# A helical minibinder on a clostridial PTS EIIA protein

The surface this binder covers is a patch of hydrophobic side chains and histidines, bordered by acidic and other polar residues. It belongs to a PTS EIIA type-1 domain-containing protein from Clostridia, and the 65-residue binder lays two helices across it.

Target sequence: MIKKVNIDFISPMAGNIVPIESVEDEIFSDKVMGDGFAIIPTDGRVVAPFDSEIKVLYPGGHAIVLAHESGVAVMIHIGLELYKLGPELFEIYVEQEQKVKKGDILVKVNLKKAMESGVSLISPIVFINNEQIKVLKNNQNIALKERDIIEIYRDE

Starting binder: LKELYKKLKRAVKDARKAIKAGRKTMKADNSSDGYQALGDAIEDSLDVIAEIYHEIKAEEARLNQ

Computed backbone of the complex, before any changes:
Amino acid sequence: MIKKVNIDFISPMAGNIVPIESVEDEIFSDKVMGDGFAIIPTDGRVVAPFDSEIKVLYPGGHAIVLAHESGVAVMIHIGLELYKLGPELFEIYVEQEQKVKKGDILVKVNLKKAMESGVSLISPIVFINNEQIKVLKNNQNIALKERDIIEIYRDE
Amino acid sequence: LKELYKKLKRAVKDARKAIKAGRKTMKADNSSDGYQALGDAIEDSLDVIAEIYHEIKAEEARLNQ
């Protein structure tokens, strides 16, 4: 039976929220890794969307896997190829296995430098533990830490 | 150009299998190592597919010029 999970999810990035199907990479757009959404960022800050543990922090800081105590797990992938611009694009504020609170800063991206490169900024936010996601806001700008952007569902 | 799109389709199929296997590992081992296995499958697949997209874009540019 599919049930709504009681997590107060806040947006980990500020920017334009778009459907995951809009991502120009079939792994994301075809939901190969799971359901979710994407943000085209307007600000370089990336924050924890809920109280969680950092399960994986990829070298350079471009991808982060966070797990909530309920078992809900999310991957925040900052751009598709931004990591190729070098690790100096990212400021990392956390470590792997660190426990974080909703709203804690994880990474800051030098967004101006990223925009000057011409590399796509679209940043998938994908739930990797078979969660189902209802996106409540679409194709509009959202603020950092904005509430009520999605609902999360799991099969029990 | 047709061959590159076939390569892309194969890479996506391979990615689906690798990610499915990684998810099984993560569910069997709910530690950081389990999450790492899934994350690595995702990142490896992204790298392969990104390179194929670059090849496609380069070939399209060549054919249109």

All structures here are predicted, and every shift in binding is a model's assessment of them rather than a measurement. Each mutant is made from, and compared with, the best binder so far, the incumbent.

## Helix 2 and the turn between the helices

Glu43→Met with His54→Lys, both on helix 2, leaves predicted binding about level, and the starting design stays. Met43 trades glutamate's hydrogen bonds to target His62 and His77 for packing against those rings and Ala63, while still touching Tyr58 and Met75. Lys54 loses the histidine's hold on target Glu81. The changes could each be neutral, or could cancel.

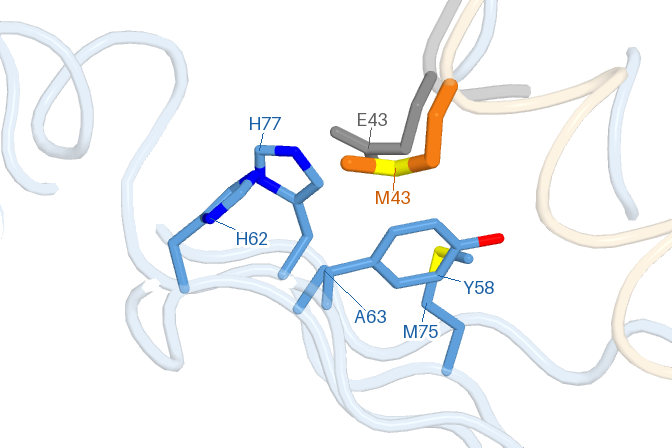
Glu43→Met beside target Tyr58, His62, Met75 and His77, with the old side chain gray, the new one orange and target residues blue. These views use one predicted model apiece and draw its polar contacts as dashes; a bond that most other predictions lack is treated as absent in the text.

Ser32→Asp with Tyr35→Asp, early in helix 2, gives a large predicted loss. Tyr35 had rested on target Lys55, Val65, Ala67 and Ala73, while Ser32 only grazed the surface. The mutant cannot be placed reliably; putting a carboxylate on that largely nonpolar patch is a plausible cause.

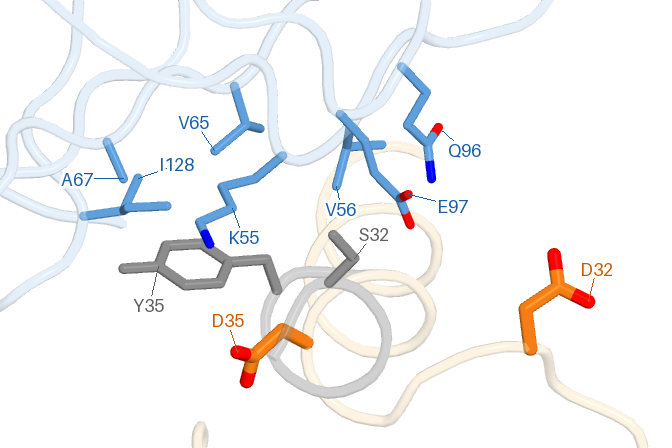
Tyr35→Asp and Ser32→Asp, laid onto the incumbent's pose near target Lys55, Val65, Ala67 and Glu97.

Met26→Gln with Gln36→Arg is expected to enhance affinity, and this mutant becomes the incumbent. At the end of helix 1, Gln26 hydrogen-bonds to target Asn129, which methionine merely touched. On helix 2, Arg36 stays against target Val56 and adds a hydrogen bond to Gln96. The binder's loop residue Asn30 also gains a backbone bond to target Lys55. Both new side chains suit their amide partners, though neither can be credited alone.

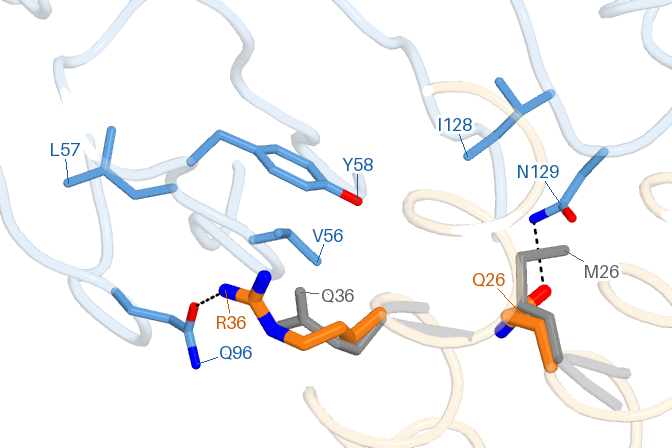
Gln36→Arg and Met26→Gln with target Val56, Gln96 and Asn129.

## Around target Ile27 and the acidic edge

With Ala15→Ile on helix 1 and Asp40→Ile on helix 2, the design is far less likely to bind, by the model. Ile15 reaches target Ile27 more fully than alanine did, but Ile40 gives up the aspartate's side-chain and backbone hydrogen bonds to target Tyr58. Bonds from binder Asn30 and Ser32 to target Lys55 also go. The added packing apparently cannot repay these losses.

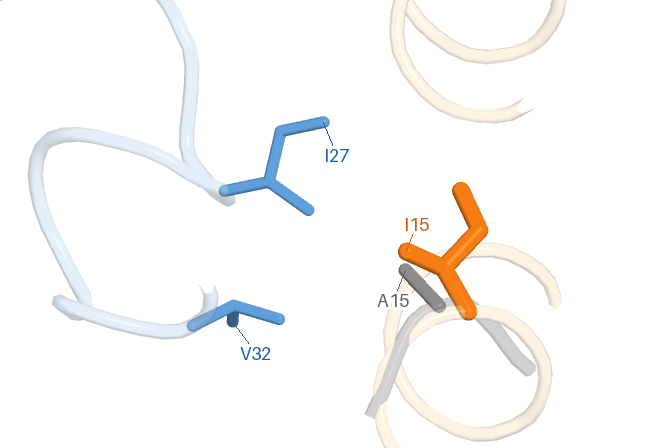
Ala15→Ile near target Ile27 and Val32.

Glu43→Gln with Leu46→Asp, midway along helix 2, is expected to reduce affinity sharply. Gln43 keeps the hydrogen bonds to the target histidines, though it leaves Tyr58. Leu46 had nestled among target Ile27, Phe28, Met33 and His77; aspartate retains only Ile27 and sits close to target Asp25. Lost packing and charge repulsion make position 46 the likelier culprit.

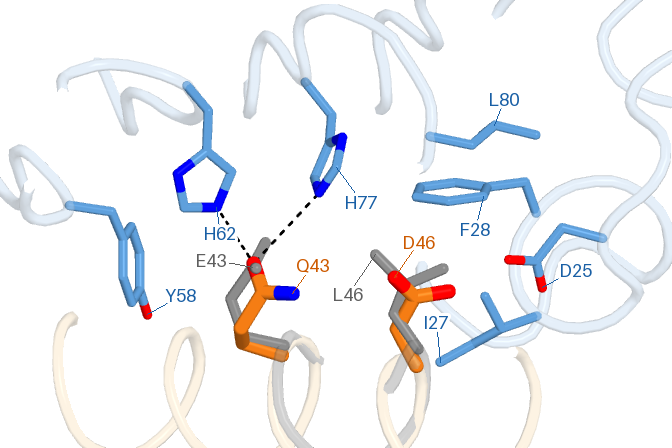
Glu43→Gln and Leu46→Asp among target Asp25, Ile27, Phe28, His62 and His77.

Arg16→Ile on helix 1 and Tyr53→Lys on helix 2 make no appreciable predicted difference and are not kept. Ile16 still touches target Val32 but cannot make arginine's salt bridge to Asp30. Where tyrosine only brushed target Glu24, Lys53 bonds to that residue's backbone and pairs with Glu26. One salt bridge may simply replace another.

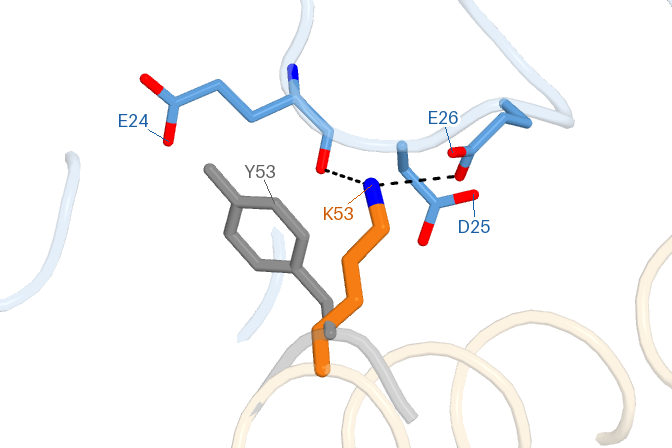
Tyr53→Lys beside target Glu24, Asp25 and Glu26.

Arg36→Ile with Leu46→His brings a predicted loss. Ile36 keeps target Val56 but forfeits the bond to Gln96. His46 stays on target Ile27 and Phe28 and bonds to Asp25 and the Leu80 backbone, while leaving Met33 and His77. New hydrogen bonds need not pay for burying a polar ring, though either change could be responsible.

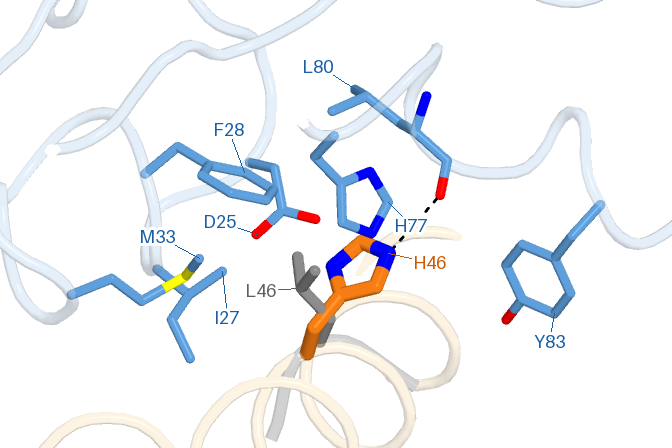
Leu46→His with target Asp25, Ile27, Phe28 and Leu80.

## The target's strands

For Tyr35→Val with Tyr53→Arg, predicted affinity is essentially unchanged, so the incumbent stands. Val35 holds target Lys55 and Val65 and picks up Val56, but no longer reaches Ala67 or Ala73. Arg53 lies against target Glu24 and forms a salt bridge with Glu26, which might mask a cost at position 35.

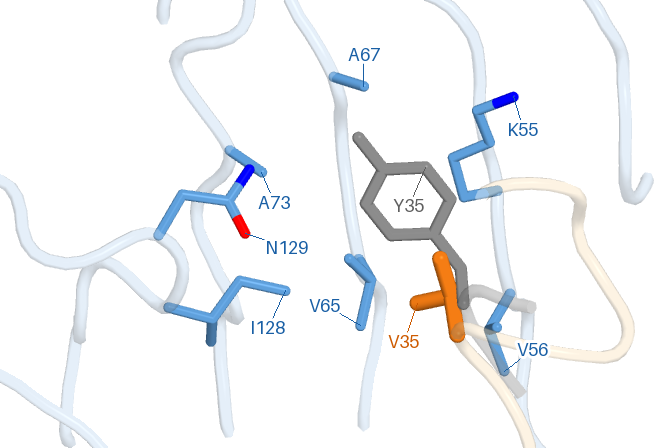
Tyr35→Val over target Lys55, Val56, Val65, Ala67 and Ala73.

Glu43→Phe with His54→Tyr produces a large predicted loss. Phe43 touches only target Tyr58, giving up the histidine hydrogen bonds with no new packing in return, and Tyr54 loses contact with target Glu81. A rigid ring may fit poorly at 43, but the two effects cannot be separated.

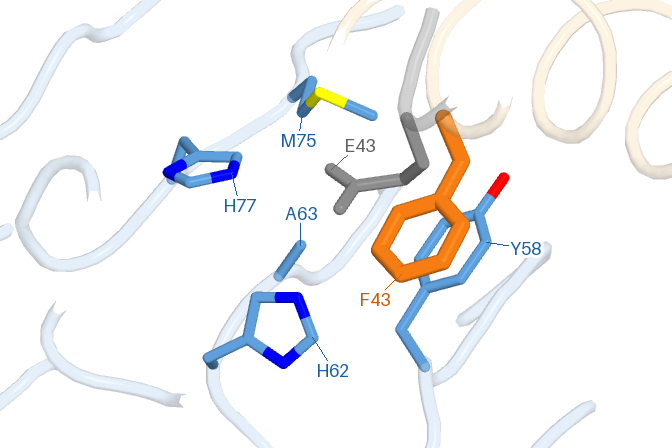
Glu43→Phe near target Tyr58, His62, Met75 and His77.

## Helix 1 and the target's loops

Arg16→His alone is about as likely to bind as the incumbent, by the model, and is not carried forward. Histidine keeps the contact with target Val32 and drops the salt bridge to Asp30. That bridge looks dispensable, although new links from binder Arg23 to the target Val32 backbone and from binder Lys57 to target Glu24 may compensate.

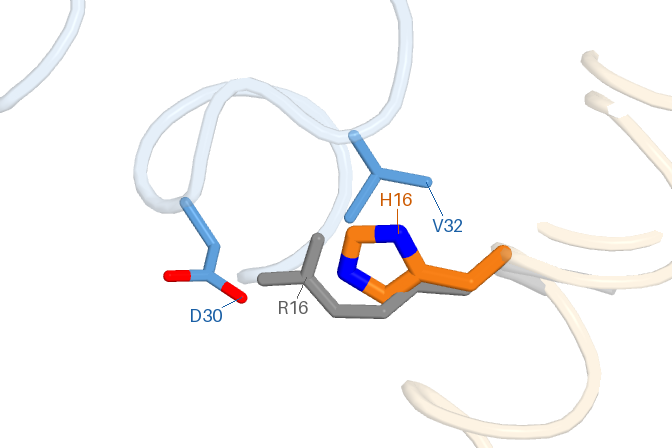
Arg16→His beside target Asp30 and Val32.

Ile19→Leu with Arg23→Phe is expected to reduce affinity greatly. Ile19 had covered target Val32 and Met33, and Arg23 had hydrogen-bonded to the backbones of target Met33 and Ile128. Phenylalanine cannot bridge those loops that way, but with no trustworthy placement of the mutant, this explanation remains an inference.

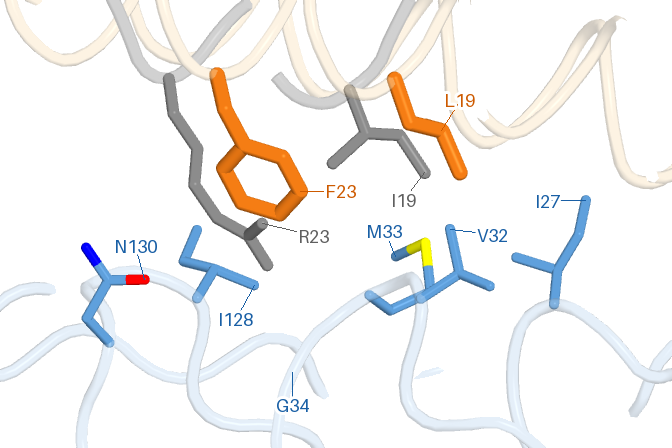
Arg23→Phe and Ile19→Leu with target Val32, Met33, Ile128 and Asn130.

## Along the face of helix 2

Glu43→Met, now on its own, yields a predicted gain and joins the incumbent. In place of hydrogen bonds to the histidines, methionine packs across target Tyr58, His62, Ala63, Met75 and His77. A flexible, uncharged chain probably fills this site without the cost of stripping water from a carboxylate. His54→Lys may therefore have cancelled a benefit in the first mutant, although the background differs too.

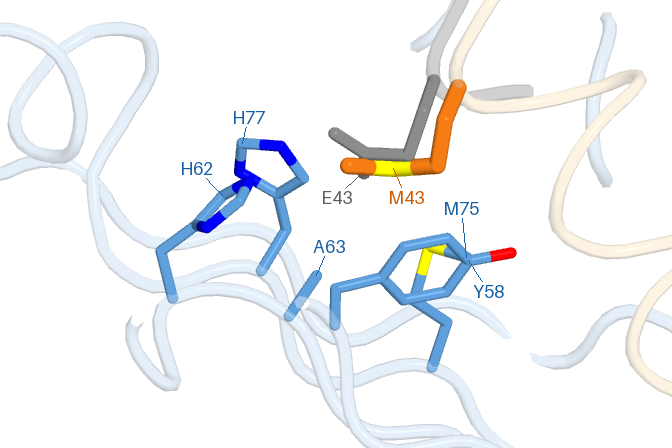
Glu43→Met among target Tyr58, His62, Ala63, Met75 and His77.

Tyr35→Val by itself makes the design much less likely to bind, by the model. The ring had spanned target Lys55, Ala67 and Ala73, and without it no convincing bound arrangement emerges. Valine was tolerated when the binder also carried Arg53 and Glu43, so the need for tyrosine's reach seems to depend on the rest of the interface.

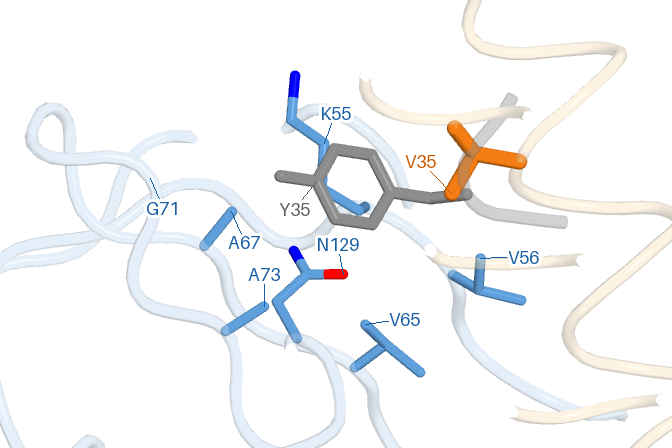
Tyr35→Val, laid onto the incumbent's pose near target Lys55, Val65, Ala67 and Ala73.

Ile49→Val with Tyr53→His is more likely to bind, by the model, and both changes are kept. Val49 retains target Ile27 and adds Asp25, while His53 replaces a glancing contact with a hydrogen bond to target Glu26. Binder Ser45 also settles against target Ile27. Smaller side chains may let the helix sit closer, but their separate contributions are unknown.

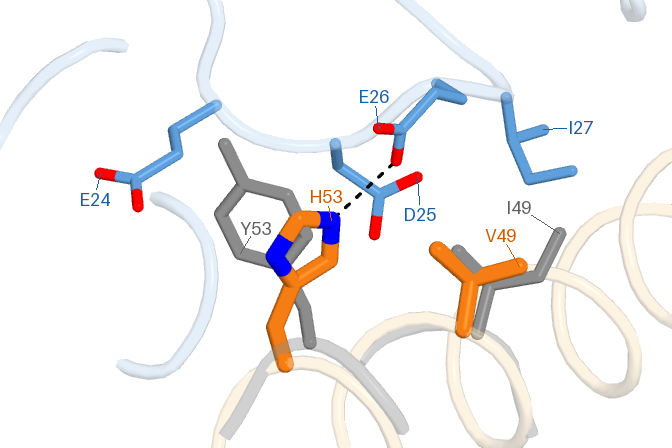
Ile49→Val and Tyr53→His beside target Glu24, Asp25, Glu26 and Ile27.

## The histidine site and the loop at target Asn129

Ser31→Ala in the binder's loop, together with Met43→Leu, is expected to reduce affinity. Ala31 loses only a faint contact with target Lys55. Leu43 keeps target Tyr58, Ala63 and Met75 but misses both histidines, and binder Gln26 loses its bond to target Asn129. This suggests that methionine's length and shape matter as well as its hydrophobicity.

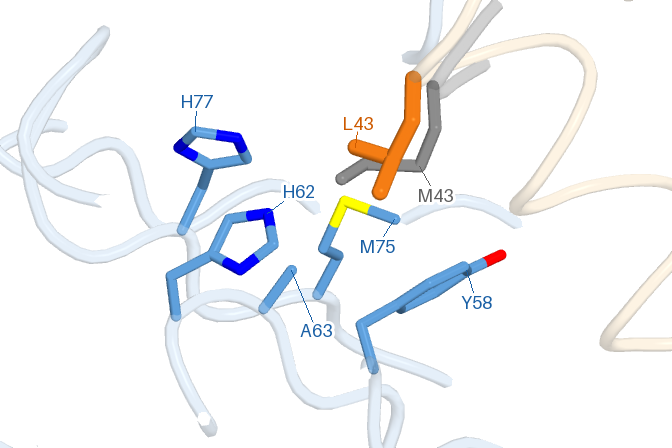
Met43→Leu with target Tyr58, His62, Ala63, Met75 and His77.

Ala15→Glu with the reversion Gln26→Met, both on helix 1, comes out as a predicted loss. Glu15 brings a charge near target Ile27 while hardly touching it. Met26 exchanges the hydrogen bond to target Asn129 for packing, and binder Asn30 loses its backbone bond to target Lys55. That fits a useful role for Gln26 without isolating it.

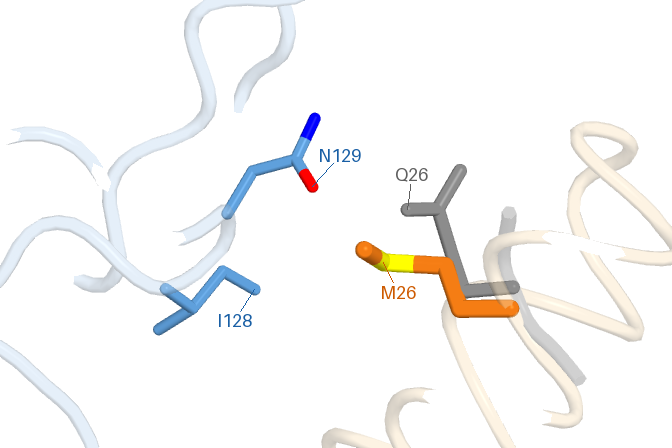
Gln26→Met beside target Ile128 and Asn129.

## What the surface asks of a binder

The best design carries Met26→Gln, Gln36→Arg, Glu43→Met, Ile49→Val and Tyr53→His. It shows a large predicted gain over the start, with a confidently modelled interface.

Final binder: LKELYKKLKRAVKDARKAIKAGRKTQKADNSSDGYRALGDAIMDSLDVVAEIHHEIKAEEARLNQ

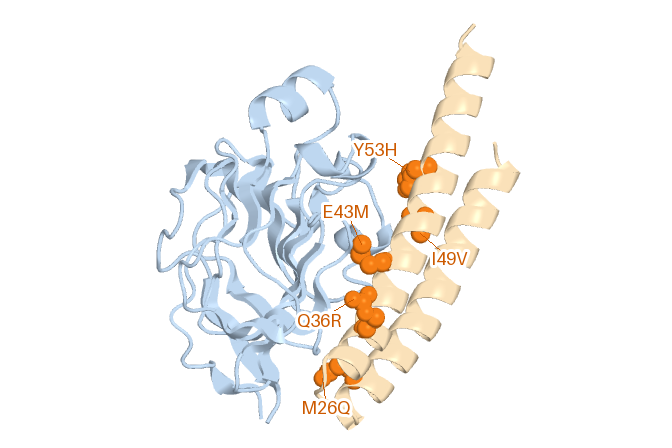
The final complex, with the target pale blue, the binder pale orange and side chains that differ from the start as orange spheres.

The predictions favor a nonpolar center on the binder: flexible Met43 against target His62 and His77, Leu46 on target Ile27 and Phe28, and Ile19 on target Val32 and Met33, with Tyr35 stretched across the target's strands. Of the retained changes, only Met43 shows its benefit in isolation.

Around that center they favor hydrogen bonds, from binder Arg23 to the target's loop backbones, Gln26 to target Asn129, Arg36 to target Gln96, Asp40 to target Tyr58 and His54 to target Glu81. Compact Val49 together with His53 suits the acidic edge, while binder position 16 tolerates substitution.

Judging mostly from paired changes, the model disfavors aspartate at binder positions 35 and 46, histidine at 46, phenylalanine or leucine at 43, and nonpolar replacements for the hydrogen-bonding residues at 23, 26, 36 and 40. Shortening Tyr35 is also a risk, since a change that looks harmless in one background can bring a large predicted loss in another.